# A nanobody against the strand face of ribosomal protein uL18

This site on bacterial large ribosomal subunit protein uL18 posed a mixed chemical problem. Aromatic and aliphatic side chains lay among polar groups and charges of both signs, across strands bordered by helices and loops. A binder had to cover the greasy patches without leaving buried polar groups unpaired.

Target sequence: MSKTAQKSVLRERRKKRIRKKIGGGTSERPRLSVFRSDMHVYAQVIDDLNGVTLASVSSFERGNHRRANVEVCQELGKTLAERCKAKNIGAVVFDKNGFAYHGRVKALADGARDGGLQF

Starting nanobody (VHH): QLQLVESGGGLVQPGGSLRLSCEASGFTFGRSLDGWYRQAPGKQRELVAYIFFLGSTYYADSVKGRFTISRDNAKNTVYLQMNSLRPEDTAIYYCAKVIFYVGRDGDDYWGKGTPVTVSS

Modelled complex:
């Protein structure tokens, strides 16, 4: 194997390891990443390969200090789906970041699905 | 413990500009959401802008096109550049930070606020 061919193989191996570290989102099927705090819920649709967020929502957007509940999270999910549609994003890979799939996390996912986002 | 300190507020004429700074003391690297809220006398606190750790931003409709949020990770500081200021922008401005964790609720932090007055 030539030195040039060996460098190409090493670059491909490095790219694979980087993808495993940062997640599986691409521009064609970005990663819907959900986080929460006591007061808020946050979601981003991330192209991990390029390191950019394509769309996002946060309960911060409500402008009040009340804890985000299941109904608010469902509304945020629908809003996220609308933002994705405006950018021609129809399908995502869901990442709940180790949170249990219920309550506010599930509500956001349900709202996004109701809004037409596939995952 | 993480503390947020706002600076850059003051008195300014309509049409003027101010740049608010929010410096975090302690560690602030990793995944966070940073934002600015404001509260005018007799009103509820409202969101002004936020920025995610990857740079995605959101602006309230009332400030869109006039305000810019940015972050300098090397200085551990979040900025709010406020241009074309109006009397209705008069408020106490608070910065906020949420630190994300995998599998558990994040931590919410607030600054003490910096006053901004826009009047002739």
């Amino acid at each position: 194997m030539s030195k040039t061919a060996q460098k190409s193989v090493l670059r491909e191996r490095r790219k694979k390891r980087i993808r495993k570290k940062i997640g599986g989102g691409t521009s064609e099927r970005p990663r819907l990443s959900v986080f929460r705090s006591d007061m808020h819920v946050y979601a981003q649709v991330i192209d991990d390969l390029n390191g950019v967020t394509l769309a996002s929502v946060s309960s911060f957007e409500r402008g009040n200090h009340r804890r985000a509940n299941v109904e608010v999270c469902q509304e945020l999910g629908k809003t996220l789906a609308e933002r994705c549609k405006a950018k021609n994003i129809g399908a995502v890979v869901f990442d709940k970041n180790g949170f249990a799939y219920h309550g506010r996390v599930k509500a956001l996912a349900d709202g996004a699905r109701d809004g037409g986002l596939q995952f | 413990q993480l503390q947020l300190v706002e600076s850059g507020g003051g008195l300014v004429q309509p049409g003027g500009s101010l740049r608010l700074s929010c410096e975090a003391s302690g560690f602030t690297f990793g995944r966070s959401l940073d934002g600015w809220y404001r509260q005018a006398p007799g009103k509820q606190r409202e969101l002004v802008a936020y920025i995610f750790f990857l740079g995605s931003t959101y602006y309230a409709d009332s400030v869109k096109g006039r305000f810019t949020i940015s972050r300098d990770n090397a200085k551990n500081t979040v900025y709010l550049q406020m241009n074309s200021l109006r009397p209705e922008d008069t408020a106490i401005y608070y910065c906020a930070k949420v630190i994300f964790y995998v599998g558990r609720d994040g931590d919410d932090y607030w600054g003490k606020g910096t006053p901004v007055t826009v009047s002739s």

All structures and effects on binding described here came from computation, not experiment. Residues were numbered sequentially along each chain, not by an antibody scheme.

In the starting model, the binder's framework gathered around target Phe60, CDR2 lay across the strands, and CDR3 reached target Phe35, Arg36 and Asn97. Each variant was built on the current lead, initially this starting design.

## The charged patch at CDR3 and the rim of CDR2

Introducing Asp105Thr gave a decline in predicted binding. In CDR3, Asp105 had formed a salt bridge with target Arg36, despite lying near the like charge of target Asp38. Threonine hydrogen-bonded to Arg36 and touched target Ser37 and Asp38. The salt bridge was apparently worth more than relief from the repulsion.

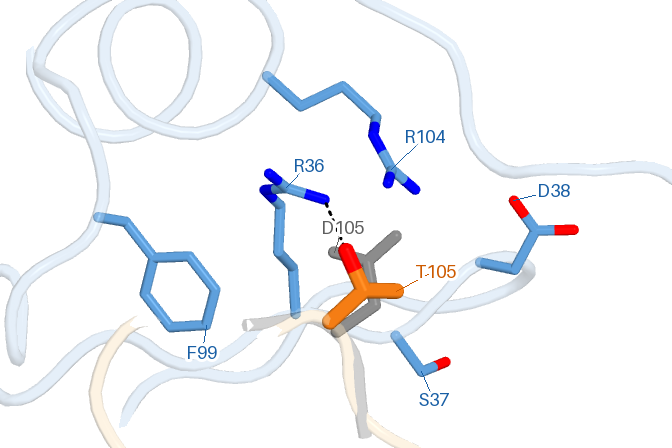
Asp105Thr, with the old side chain in gray, the new one in orange, and target residues including Arg36, Ser37 and Asp38 in blue. Throughout, dashed lines are the polar contacts of just the one model drawn; some don't hold up in repeat predictions, and the text doesn't count them.

Relative to the current lead, Phe53Ala was predicted to bind worse. The CDR2 ring had rested against target Gln44, whereas alanine found no lasting partner. Neighbouring binder Leu54 also lost its contact with target Ile46, suggesting that the ring helped to seat the loop.

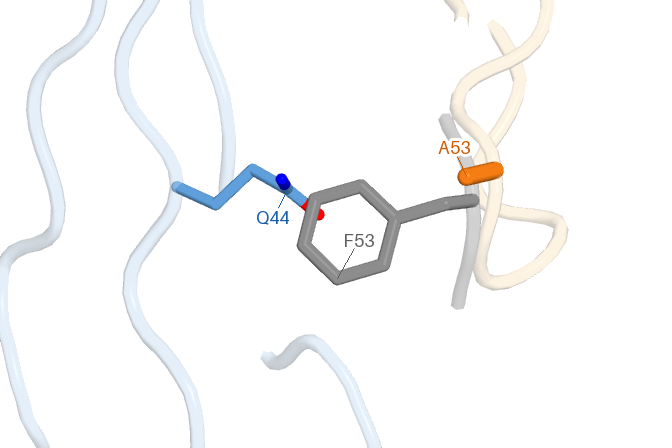
Phe53Ala beside target Gln44.

Asp105Arg seemed to hurt modelled binding severely. No reliable pose emerged, so the arginine's contacts could not be assigned. A likely cause was charge reversal, which would replace the salt bridge to target Arg36 with repulsion.

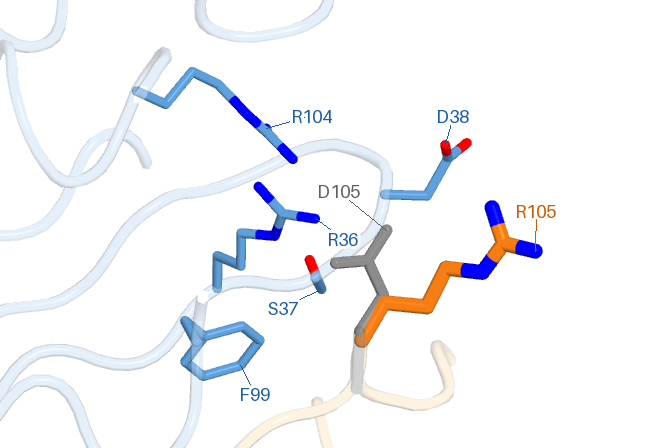
Asp105Arg laid onto the earlier design's pose, near target Arg36, Ser37, Asp38 and Arg104.

With Asp108Glu came an improvement in predicted binding, and this variant became the current lead. The longer CDR3 side chain kept the hydrogen bond to target Ser37 and added packing against it. Elsewhere, binder Arg45 met target Asn64, while binder Leu33 and Ala96 lost contact with target Phe60, and binder Tyr37 lost its hydrogen bond to that residue's backbone. This mixed exchange did not clearly explain the gain.

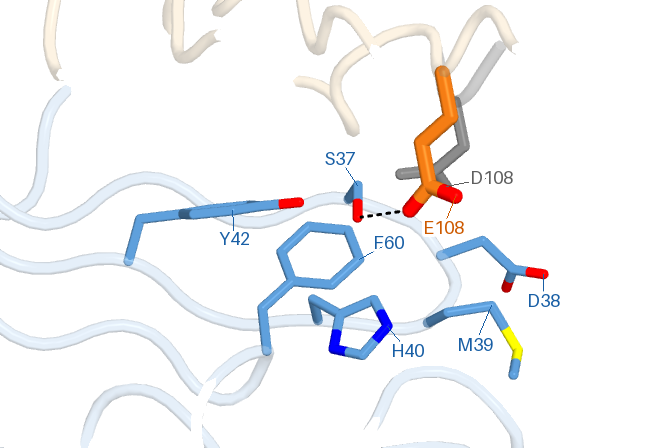
Asp108Glu among target Ser37, Asp38, His40, Tyr42 and Phe60.

## The strand face and its aromatic residues

Against the new lead, Ser56Arg was expected to bind worse. The small CDR2 serine had hydrogen-bonded to target Ser56 and touched target Thr53. Arginine kept the Thr53 contact and reached target Ala55 and the backbone of target Leu54, but gave up the original hydrogen bond and approached target Lys87. That loss and the neighbouring positive charge probably outweighed the new contacts.

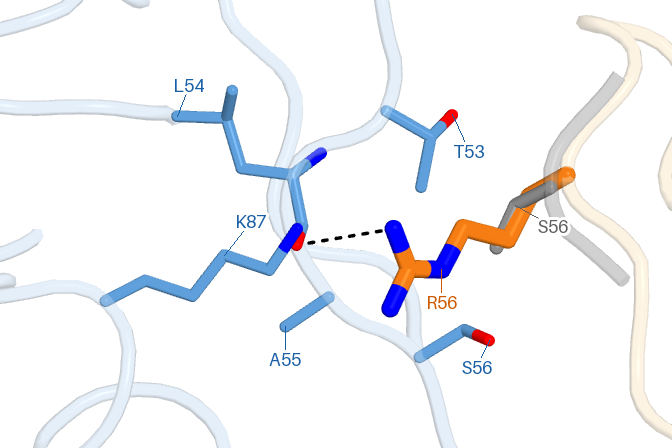
Ser56Arg with target Thr53, Leu54, Ala55, Ser56 and Lys87.

Phe100Ile appeared to weaken computed binding. The CDR3 phenylalanine had touched both Phe35 and Tyr42 of the target, but isoleucine reached only Phe35. The shorter, branched side chain seemed unable to span the two rings.

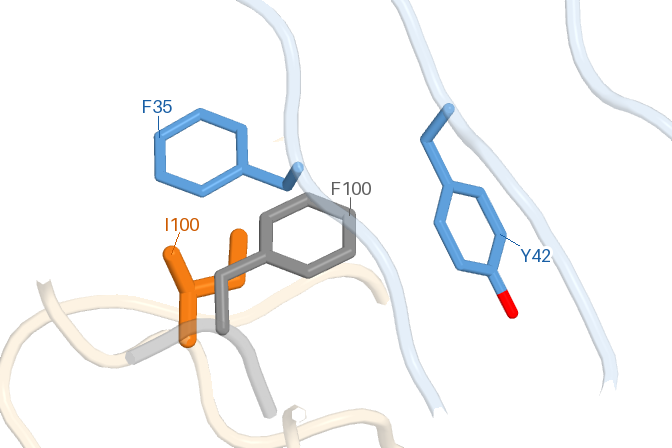
Phe100Ile beside target Phe35 and Tyr42.

Introducing Phe52Met lowered predicted binding. This CDR2 ring had covered target Tyr42, Gln44 and Ser56, of which methionine retained only Gln44. Framework contacts with target Asn64 and His65 also disappeared. A flexible chain was presumably a poor substitute for a flat ring lying across the strands.

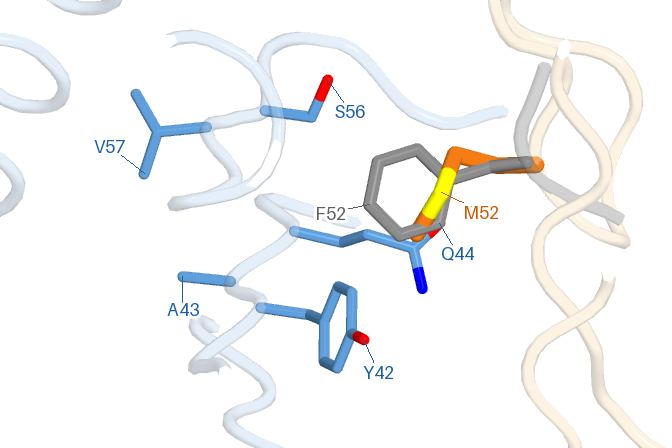
Phe52Met against target Tyr42, Gln44 and Ser56.

Compared with the current lead, Gly106Val was predicted to bind far worse. Valine preserved this CDR3 position's backbone hydrogen bond with target Arg36 and added packing against target Phe35, Arg36 and Ser37, although binder Glu108 lost its packing against Ser37. These contacts did not account for so large a drop. The loop may have needed a backbone shape that glycine adopts easily and valine resists.

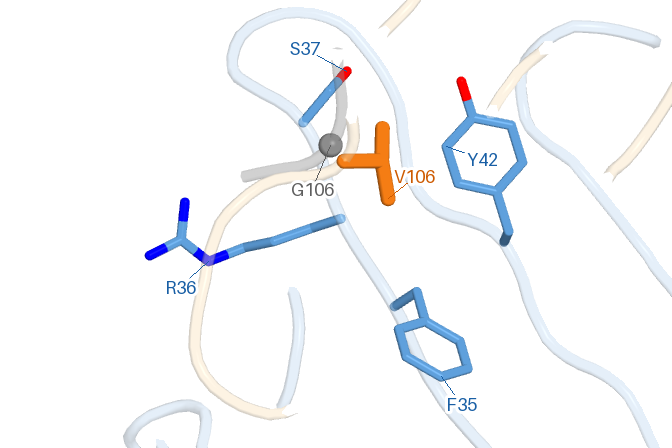
Gly106Val with target Phe35, Arg36, Ser37 and Tyr42.

## The Asn97 loop and the hydrophobic patches

Gly103Ala seemed not to matter for modelled binding, and the lead kept its glycine. The backbone hydrogen bond from CDR3 to target Asn97 survived, and the added methyl group touched target Gly98 without evident benefit.

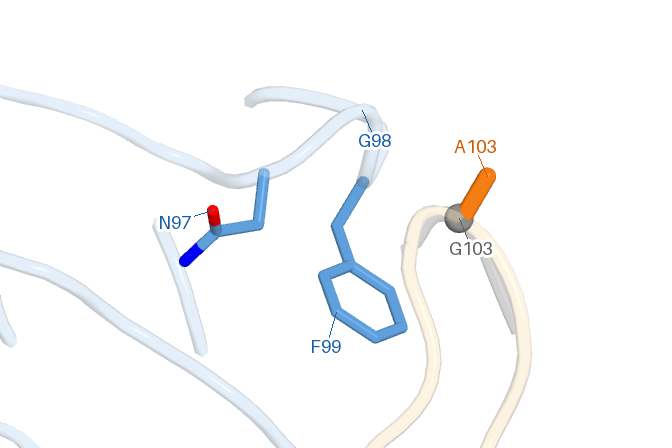
Gly103Ala next to target Asn97, Gly98 and Phe99.

Leu54Ile brought a decline in predicted binding. The CDR2 leucine had rested against target Ile46, while isoleucine only grazed target Ile46, Gly51, Val52 and Thr53. Framework contacts with target Asn64 and His65 were lost too. Moving the branch closer to the backbone probably spoiled the fit, despite the unchanged size.

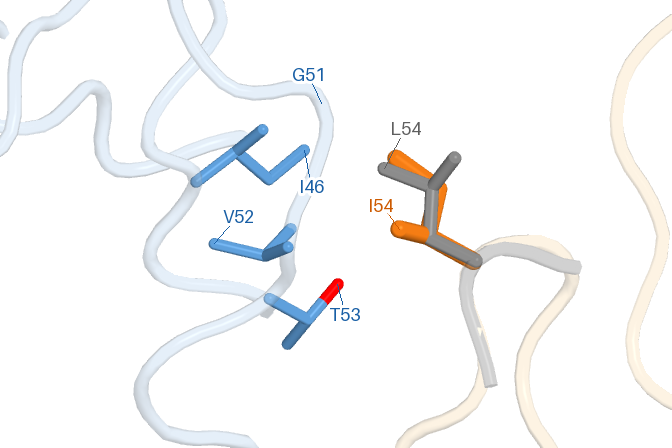
Leu54Ile among target Ile46, Gly51, Val52 and Thr53.

Relative to the current lead, Phe100Tyr was computed to bind worse. Like isoleucine, tyrosine kept contact with target Phe35 and lost target Tyr42. Aromatic character alone was thus insufficient, perhaps because accommodating the hydroxyl shifted the ring.

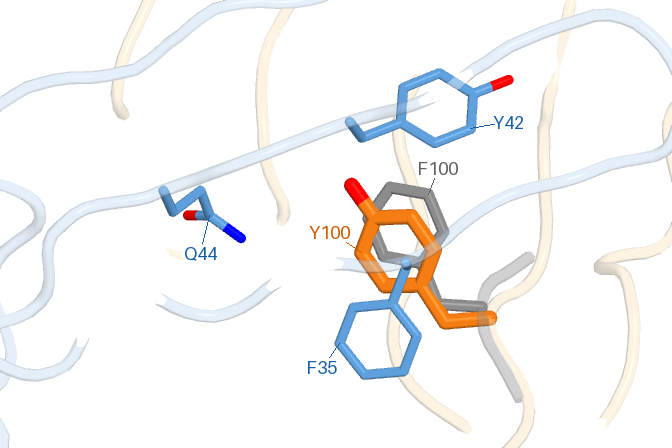
Phe100Tyr with target Phe35, Tyr42 and Gln44.

## The margins of the site

Tyr58His appeared to leave predicted binding about the same and was not carried forward. In the lead, this CDR2 tyrosine touched target Glu61 and Arg83, both in helices. Histidine retained only Glu61, while binder Leu33 and Tyr37 regained interactions with target Phe60. Either the Arg83 contact mattered little or the shifts offset one another.

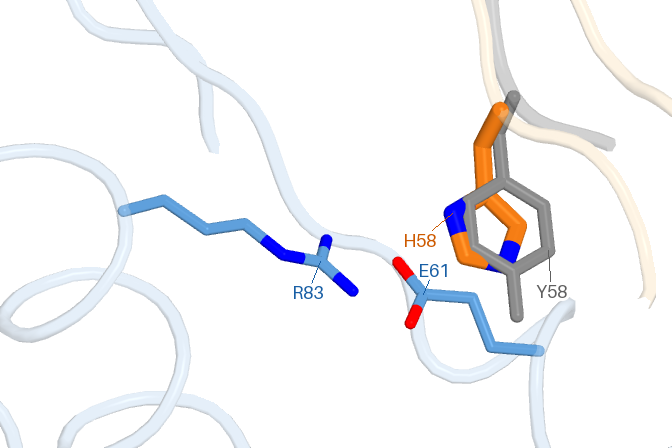
Tyr58His beside target Glu61 and Arg83.

Introducing Val102Ser produced no clear shift in computed binding, so valine stayed. It had only brushed target Phe35, Asn97 and Gly98, and serine brushed the first two. Such loose contact was consistent with this CDR3 position accepting a polar side chain.

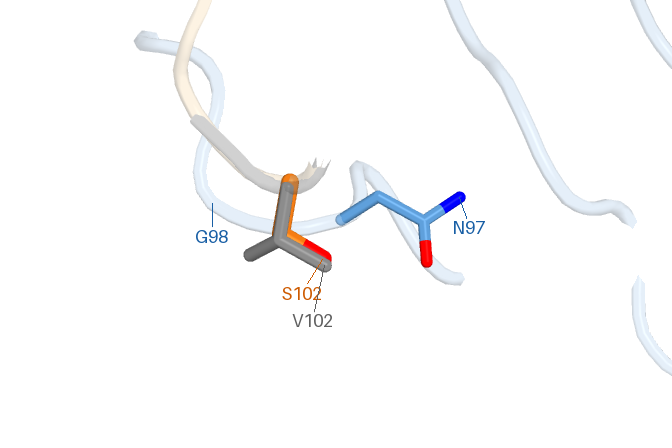
Val102Ser near target Asn97 and Gly98.

## The surface around target Ser37, Tyr42 and Phe60

Set against the current lead, Val98Leu was predicted to bind worse. Both side chains at this CDR3 position lay against target Tyr42 and Phe60, so the contacts offered no explanation. Leucine's extra bulk may have crowded a space that valine already filled.

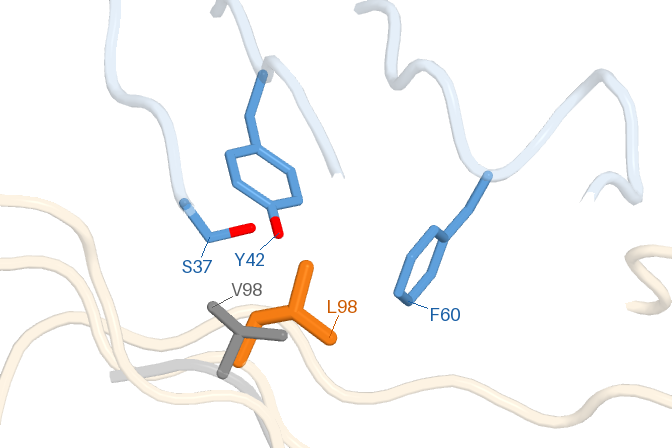
Val98Leu with target Ser37, Tyr42 and Phe60.

Glu108Leu seemed to help modelled binding, and the variant became the current lead. Glutamate had hydrogen-bonded to and packed against target Ser37, yet leucine made no persistent target contact. Direct contacts therefore did not explain the gain. Removing a charge that was costly to desolvate, or altering the shape preferred by CDR3, were possible causes.

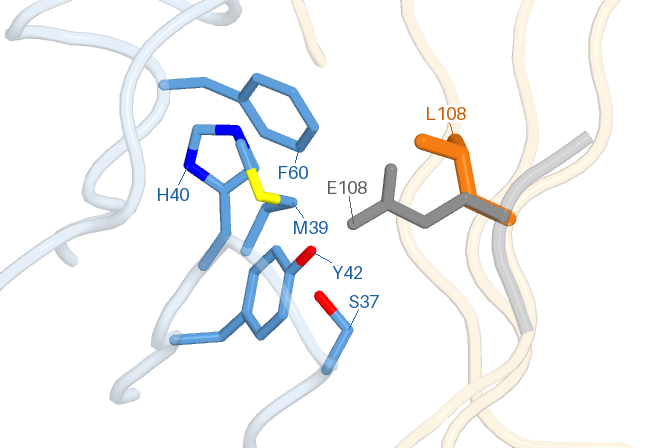
Glu108Leu near target Ser37, Met39, His40, Tyr42 and Phe60.

## The flanks at target Gly98 and Gly51

Introducing Gly103Phe into the Leu108 lead reduced predicted binding. Like alanine, phenylalanine kept the backbone hydrogen bond to target Asn97 and touched target Gly98. Binder Val102 also gained contact with Asn97. Nothing in these contacts explained the decline, though a large ring may have strained a loop that tolerated a methyl group.

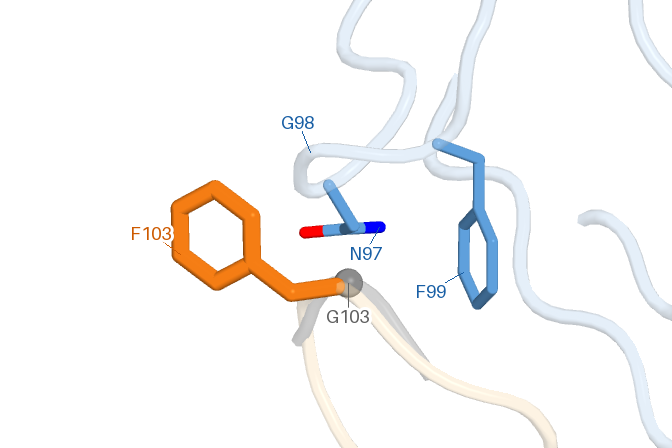
Gly103Phe beside target Asn97, Gly98 and Phe99.

Relative to the current lead, Leu54Phe was expected to bind about the same, and it was not kept. Leucine had touched target Ile46 and Gly51. Phenylalanine left Ile46, lay along target Gly51, Val52 and Thr53, and formed a backbone hydrogen bond with Thr53. Unlike isoleucine, it apparently found enough new contact to repay the loss.

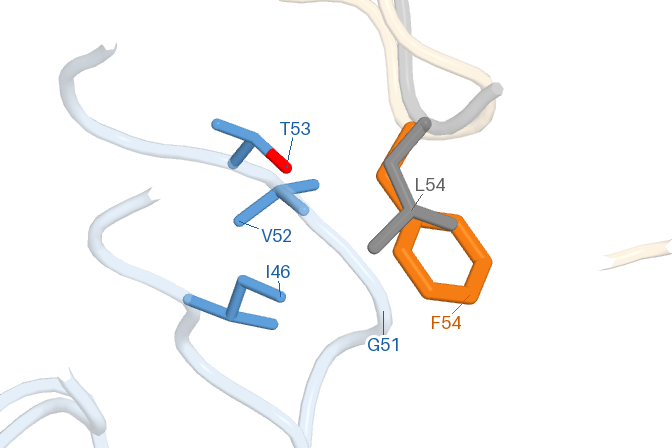
Leu54Phe among target Ile46, Gly51, Val52 and Thr53.

## The interface as a whole

The best design overall differed from the start only by Asp108Leu, reached through glutamate. It was predicted to bind far better than the starting nanobody, and its interface was modelled with confidence.

Final sequence: QLQLVESGGGLVQPGGSLRLSCEASGFTFGRSLDGWYRQAPGKQRELVAYIFFLGSTYYADSVKGRFTISRDNAKNTVYLQMNSLRPEDTAIYYCAKVIFYVGRDGDLYWGKGTPVTVSS

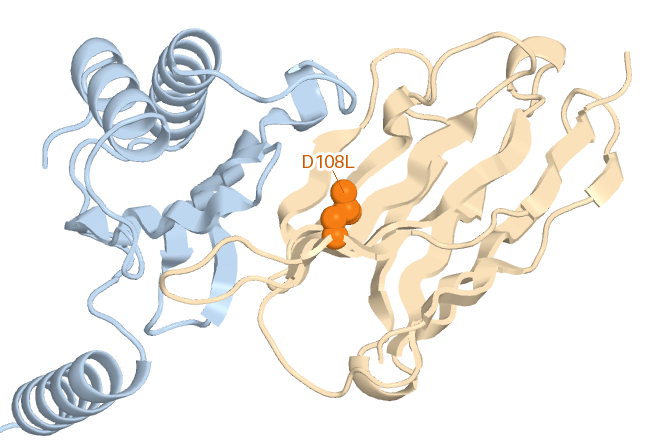
The final complex, with the target in pale blue, the binder in pale orange and the side chain changed by Asp108Leu as orange spheres.

Across the strands, the predictions favored closely fitted hydrophobic side chains on the binder: Phe100 spanning target Phe35 and Tyr42, Phe52 over target Tyr42 and Gln44, and compact Val98 against target Tyr42 and Phe60. In CDR2 they preferred phenylalanine to alanine at 53, leucine or phenylalanine at 54, and a small hydrogen-bonding serine at 56. Binder Leu33, Tyr37, Leu47 and Tyr50 covered target Phe60 and Glu61 but were never varied.

In CDR3, the predictions favored an acidic residue at 105 facing target Arg36, glycine at 106, and glycine or alanine at 103, the latter two positions pairing backbone to backbone with the target. At 108 they preferred leucine to either acid, even without a steady contact. Binder positions 58 and 102 tolerated the changes tried. The features to avoid were positive charge at 105 or 56, added bulk at 106 or 98, a large ring at 103, isoleucine at 54, and replacements at 52 or 100 that gave up target Tyr42.